# Mutating a minibinder against an ArsR family regulator

The starting design is an 86-residue helical minibinder that rests mainly its second and third helices against an ArsR family transcriptional regulator from Verrucomicrobiota. All structures and effects described here are computed, not measured.

Target: MPPRSKSFPRLADPSSLVAIYKCLCDLNRLRILHLLREGPLCVCHLQETLGIGPTRTSQQLAFLRKHGMVEVRVCGQWRVYALPEKPGAALSANLACLQDCVTSYPQFAADRAKLAKVRKSICGPEL

Starting binder: GKIEEAAEEILKVISKNTKLSKEEKKILKKFFISILKIIYSLSDESEKEFVEIVSLLIKIYLKRNKISFNKNLEKEIKALLKKFKQ

Backbone model:
């Protein structure tokens, strides 16, 4: 059978994206994902930047980790969170769109500014 | 129910500004129902947080699928979401 000549449909089926959208359906999880777009962060920097308390920060990170949206590793004495090294195509596309869509939302700009200050004032691992 | 009606209203607003096939409308409605269900069930989010999160997810999904999402469309959708949340 020859392949079909047209794409069906240009829209991705939401059923295949449910886990991703569950993770994106919380402002604090969106904030975490947005901050991690620029590289790994230790839990201390995330906690201080988000300002939502250590318990809520840990709960959101656990939810993201459970659904494969973030990874954690130990770096010296620090727990470091990062986006997956090899995210699937669907996750990659949504994270790219997240970056573009949140640049105008005031909370995300404020988070970037605060992270810059936090990195200068709170010791963390390396890099 | 109430979620399905809100999803249909959001779809009508998008359809005014973008030509959508019958199949694309079906997929978009399914998407709107899914995010409304997920966010509505997650807790007692304030009206502002609900409206902003759902609007942002719609914007992300439309952008991923190369459907335009202008300021006027965003404003109309936020008004619908505000009515839905009460």
């Amino acid at each position: 059978m020859p392949p079909r000549s047209k794409s069906f449909p240009r829209l991705a089926d939401p059923s295949s994206l449910v886990a991703i959208y569950k993770c994106l359906c919380d402002l604090n999880r969106l904030r975490i994902l947005h901050l991690l777009r620029e590289g790994p962060l230790c839990v201390c920097h995330l906690q201080e930047t988000l300002g939502i308390g250590p318990t809520r920060t840990s709960q959101q990170l656990a939810f993201l980790r459970k659904h494969g949206m973030v990874e954690v590793r130990v770096c010296g004495q620090w727990r470091v969170y990062a986006l997956p090294e090899k995210p699937g195509a669907a996750l990659s596309a949504n994270l790219a769109c997240l970056q573009d869509c949140v640049t105008s939302y005031p909370q995300f700009a404020a988070d970037r500014a605060k992270l810059a200050k936090v990195r200068k004032s709170i010791c963390g691992p390396e890099l | 129910g109430k979620i399905e009606e809100a999803a249909e209203e959001i779809l009508k607003v998008i359809s005014k500004n973008t030509k959508l096939s019958k199949e694309e409308k079906k997929i978009l409605k399914k998407f709107f129902i899914s995010i409304l269900k997920i966010i509505y069930s997650l807790s007692d989010e304030s009206e502002k947080e609900f409206v902003e999160i759902v609007s942002l997810l719609i914007k992300i999904y439309l952008k991923r699928n190369k459907i335009s999402f202008n300021k006027n469309l965003e404003k109309e959708i936020k008004a619908l979401l505000k009515k839905f949340k009460q």

Binder helix 2 runs from the target's R10 and L11 past Y21 to C25. Helix 3 covers the target's L24 to L27 and the stretch from C97 to F108. The contact is largely hydrophobic, with salt bridges to target R10, D13 and D100. Each mutant is built on and compared with the template, meaning the best design so far.

## Helix 2 and the ends of helix 3

S34F is predicted to reduce affinity for the target. The binder's S34 makes no steady contact, and the mutant cannot be placed reliably, so contacts offer no explanation.

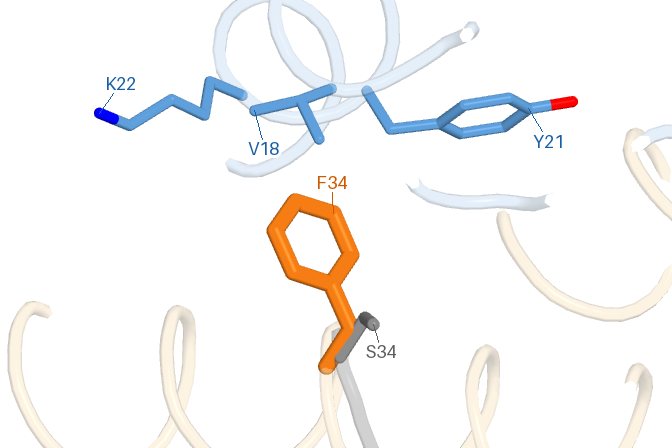
S34F near target V18, Y21 and K22, with the old side chain gray, the new one orange and target residues blue. Only one of the repeated predictions is pictured each time, with dashes for its possible hydrogen bonds; only those that persist from model to model count as bonds in the text.

The E52M+I67L mutant shows improved predicted binding and becomes the template. Methionine keeps the glutamate's contact with target Y105 and adds target L27, plausibly because an uncharged chain suits these hydrophobic neighbors. L67 meets target R10 and L11 just as isoleucine does. Neither mutation is tested alone.

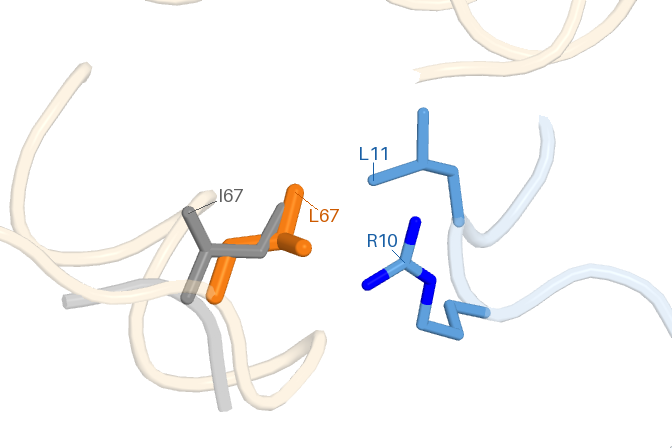
I67L beside target R10 and L11.

Once E24A+L56F is made, the modelled interaction is severely undermined. Alanine cannot keep E24's salt bridge to target R10, and phenylalanine may crowd the spot where L56 meets target C101, V102 and Y105. With no trustworthy complex, either could be responsible.

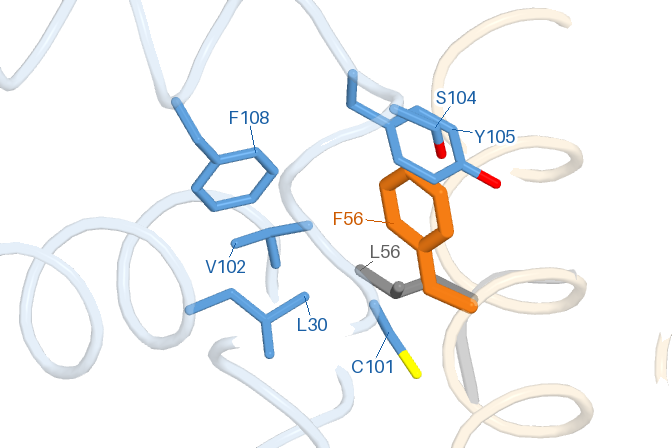
L56F laid onto the template's pose, among target L30, C101, V102, Y105 and F108.

Following I38V+E49K+K78F, the predicted complex is much less stable. In the template, I38 touches target C25, E49 touches target L27, and K78 in helix 4 grazes target Y105. The mutant's position is uncertain, so the shorter chain, reversed charge and added ring cannot be judged separately.

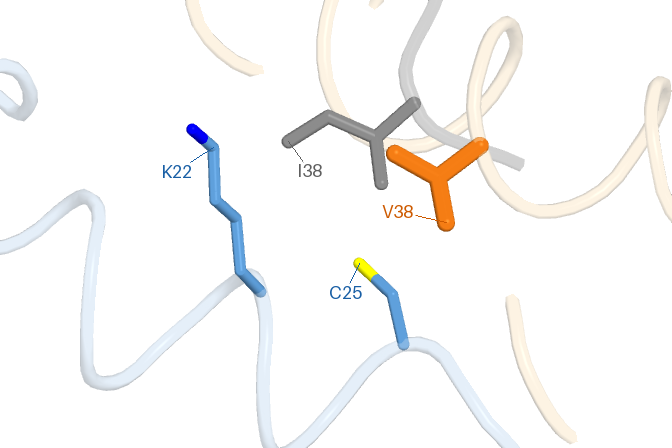
I38V next to target K22 and C25.

Were the binder to take on E24R+N65Q, the expected result would be a loss of binding. Arginine replaces a salt bridge to target R10 with like charges, and the longer glutamine may miss N65's hydrogen bond to the target's A12 backbone. Both are inferences, since no dependable arrangement emerges.

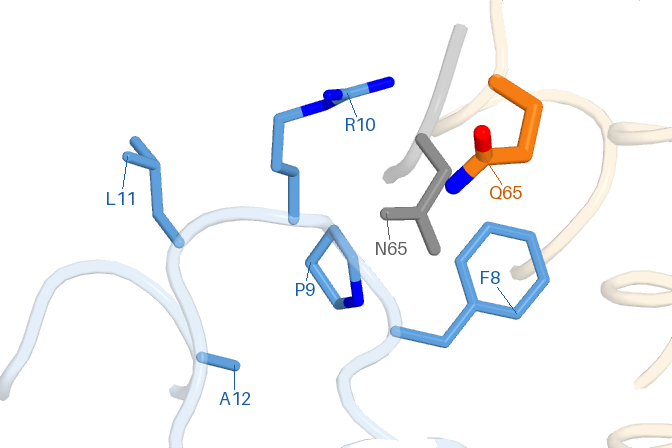
N65Q along target F8 to A12.

I38A+I39M+E49Y is predicted to reduce affinity sharply. Both isoleucines cover target C25, and E49 lies against target L27. Thinning that cover could be costly, but the mutant docks too ambiguously to tell.

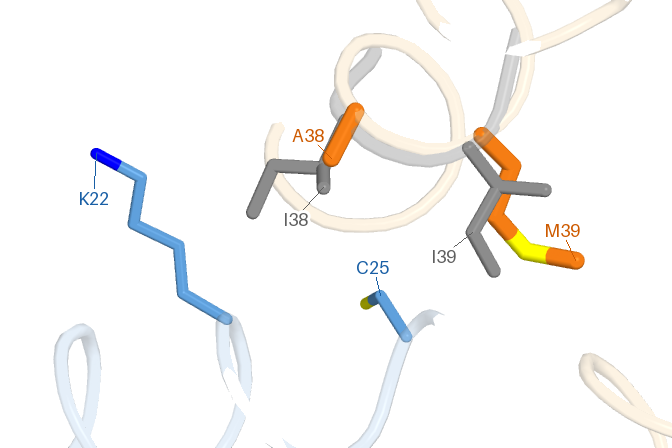
I38A+I39M laid onto the template's pose, by target K22 and C25.

Predicted binding for K19W+L28M is essentially unchanged, and the template stays. Binder loop position 19 hydrogen-bonds to target R10 through its backbone, which tryptophan can do as well as lysine. Methionine takes over leucine's contact with target L11, although the binder's Y61 loses its hydrogen bond to target A12.

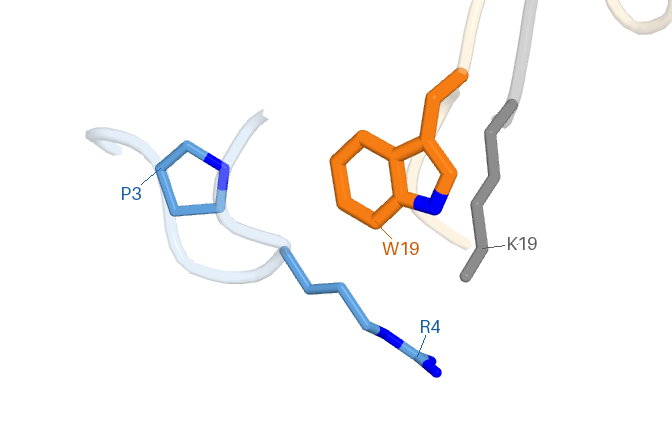
K19W with target P3 and R4.

## The face of helix 3 and its neighbors

Once M52W is made, the modelled interaction is badly weakened. M52 sits between target L27 and Y105, whereas the mutant finds no convincing placement. As this is a single mutation, a fair inference is that the rigid indole is too bulky here.

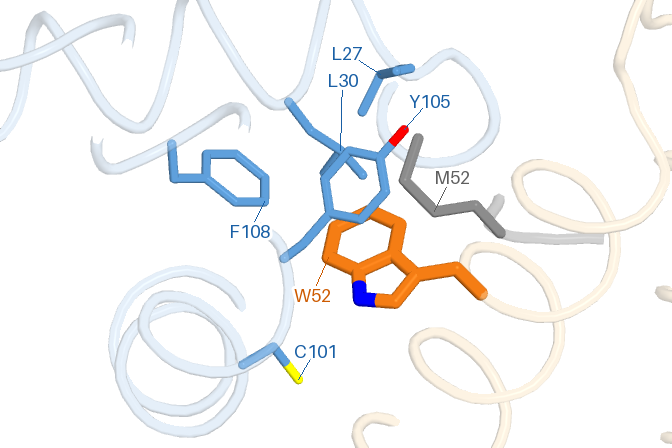
M52W among target L27, L30, C101, Y105 and F108.

Following L28Y+L56F, the computed complex is far less stable, with no reliable geometry. Aromatics replace the leucines facing target L11 and the target's C101, V102 and Y105. L56F again accompanies a large drop, which makes it suspect without isolating it.

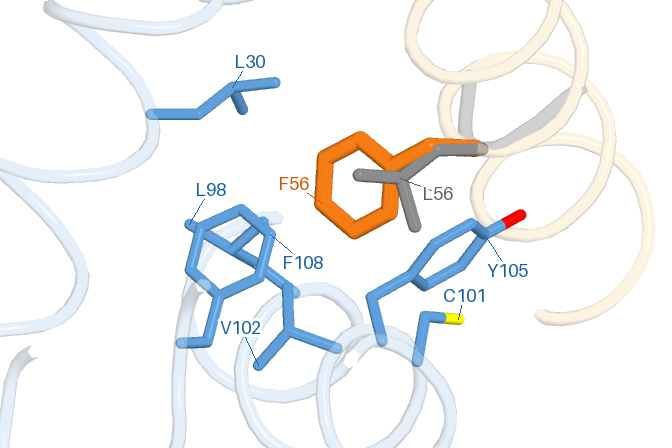
L56F laid onto the template's pose, near target L30, L98, C101, V102, Y105 and F108.

With K59Q+I60M, the prediction is a loss of binding. Q59 still touches target C101, and M60 keeps target C97, L98 and C101 while adding N94. However, the binder's L56 loses target V102, and its E74 loses a hydrogen bond to target Y105. A local gain may come at the cost of the neighboring fit.

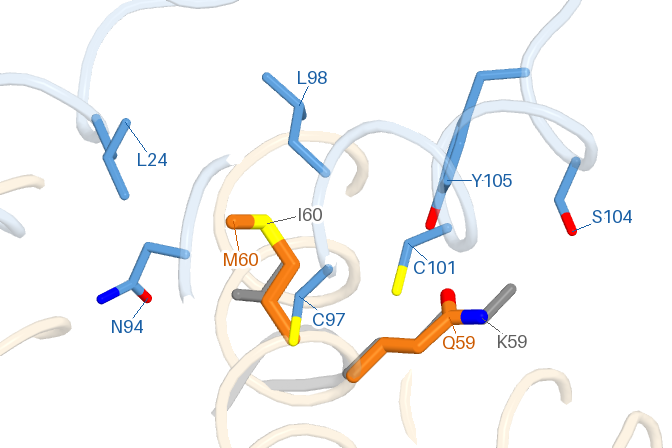
K59Q+I60M facing target N94, C97, L98 and C101.

F31W+Y61V is predicted to lower affinity. Both original rings lie against target Y21, with F31 also touching target P14 and Y61 hydrogen-bonding to the target's A12 backbone. Valine has neither ring nor hydroxyl, and tryptophan needs more room, though the mutant's placement is too doubtful to confirm either cause.

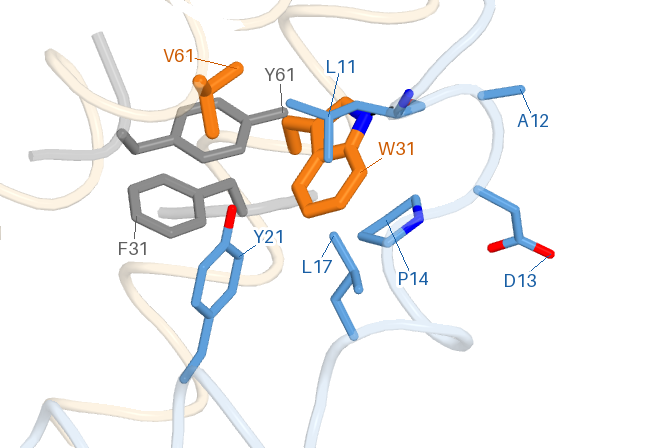
F31W+Y61V around target A12, P14, L17 and Y21.

Predicted binding for L56D+R64I is heavily impaired, and no clear complex forms. Aspartate puts a charge where leucine meets target C101, V102 and Y105, probably an expensive burial. R64 only brushes the target around A12, L17 and A93, and the isoleucine's share of the effect is unknown.

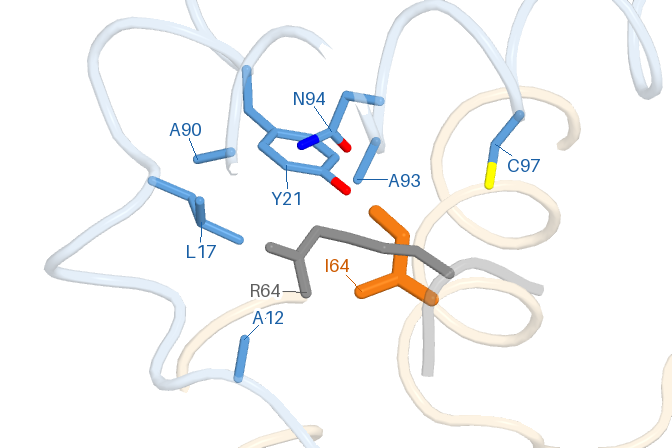
R64I laid onto the template's pose, near target A12, L17, Y21, A93 and N94.

Once L56I is made, the modelled interaction is strengthened, and this mutant becomes the template. Isoleucine keeps target V102 and Y105, gives up C101, and reaches L30 and F108. Size and hydrophobicity are conserved, so the branching probably fits this hollow better.

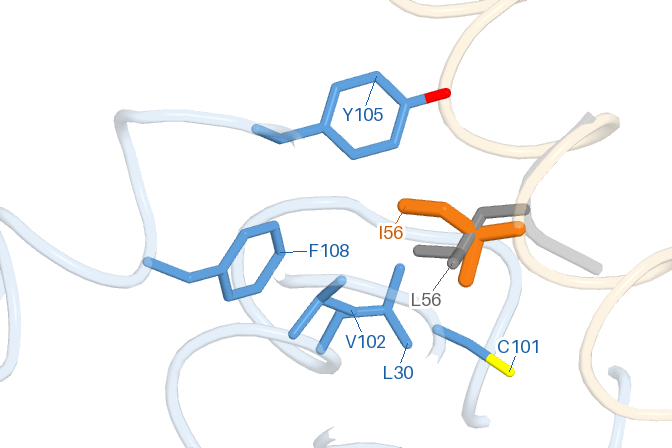
L56I among target L30, C101, V102, Y105 and F108.

## The rim and the patch around target Y21 and C25

Following K30E+S43E+R64Y, the predicted complex is much more stable, and all three mutations carry forward. Tyrosine turns arginine's glancing touches into firm contact with target A12, L17, A93 and N94, a mostly nonpolar surface suited to a ring. E30 gives up lysine's salt bridge to target D13 and its contact with P14, while binder loop position 43 has no steady partner before or after. Y64 is the likeliest contributor, but it is not isolated.

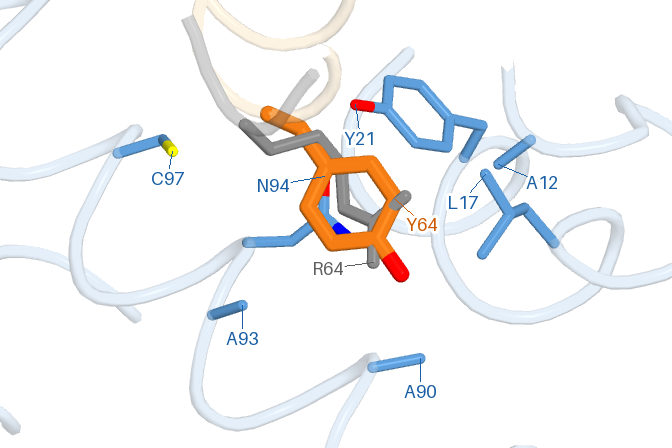
R64Y against target A12, L17, A93 and N94.

Were the binder to take on M52N, the expected result would be weaker binding. Asparagine keeps target Y105 but no longer reaches L27. Taken with the glutamate and tryptophan results, this suggests a site that prefers a long, flexible, nonpolar chain.

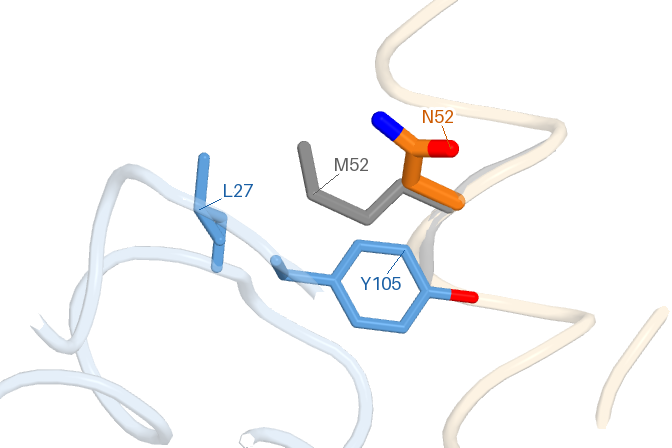
M52N with target L27 and Y105.

S34F+L42N is predicted to enhance affinity and becomes the template. Where serine has no steady partner, F34 lies across target V18, Y21 and K22, though the binder's F31 loses target P14. Binder loop position 42 merely trades a faint touch on target C25 for one on D26. Since S34F alone scores below the starting design, the difference could come from L42N or from the mutations accumulated since.

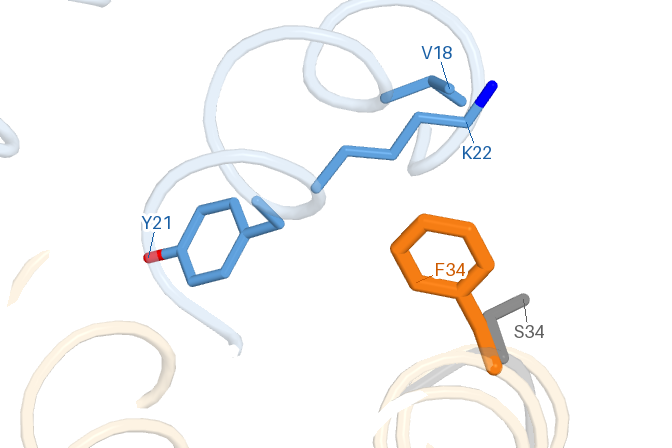
S34F facing target V18, Y21 and K22.

Predicted binding for I53K+L57F is strongly impaired. Lysine only skims target C25 and L27, which isoleucine covers, and F57 keeps target Y21, L24 and C25 but loses L30. The binder's F34 and I60 also lose target Y21. Added charge and bulk may together pry this hydrophobic center apart.

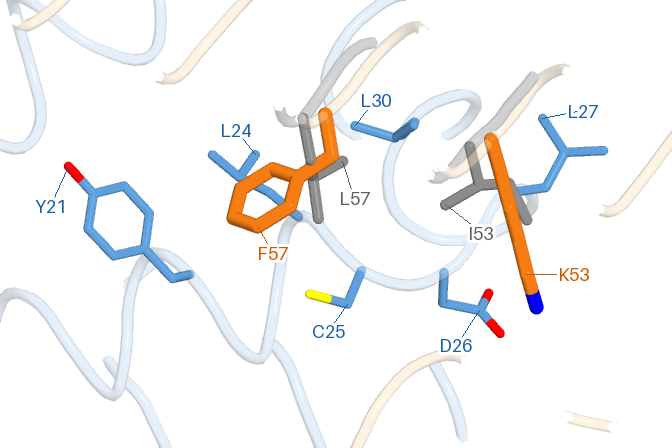
I53K+L57F by target Y21, L24, C25, L27 and L30.

## What the target wants

The best design carries K30E+S34F+L42N+S43E+E52M+L56I+R64Y+I67L. Its predicted binding is far better than the starting design's, and its interface is modelled with confidence.

Final binder: GKIEEAAEEILKVISKNTKLSKEEKKILKEFFIFILKIIYSNEDESEKEFVMIVSILIKIYLKYNKLSFNKNLEKEIKALLKKFKQ

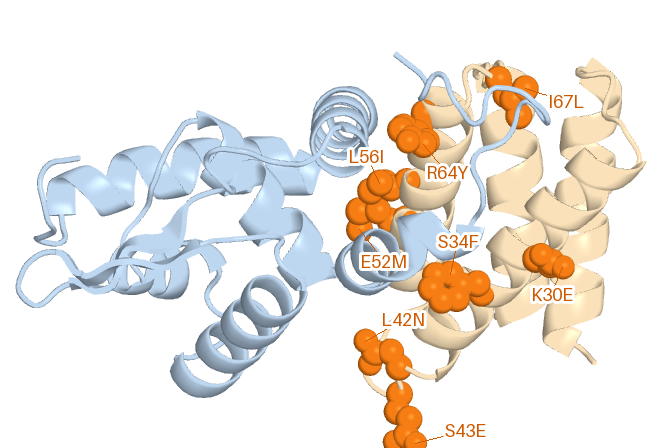
The final complex, target pale blue and binder pale orange, with side chains that differ from the start as orange spheres.

The predictions favor an aliphatic center on binder helix 3: M52 between target L27 and Y105, I56 toward target V102 and F108, and I53, L57 and I60 over the surface from target Y21 and C25 to C101. The single mutants give the clearest guidance, with methionine preferred to tryptophan or asparagine at 52 and isoleucine to leucine at 56.

Around that center, the best model uses aromatics: binder F31, F34 and Y61 surround target Y21, and Y64 covers target L17 and A93. The benefit of F34 depends on context. Binder I35, I38 and I39 shield target C25, while Y61 and N65 hydrogen-bond to the target's A12 backbone. Salt bridges sit at the edge, from binder K63 to target D100 and D44 to target R56, and the one to target D13 appears dispensable.

The predictions argue against large rings at binder 52, 56 and 57, charges at 53 and 56, and smaller side chains at 38 and 61. Apart from position 52, these warnings rest on combined mutations and are correspondingly less certain.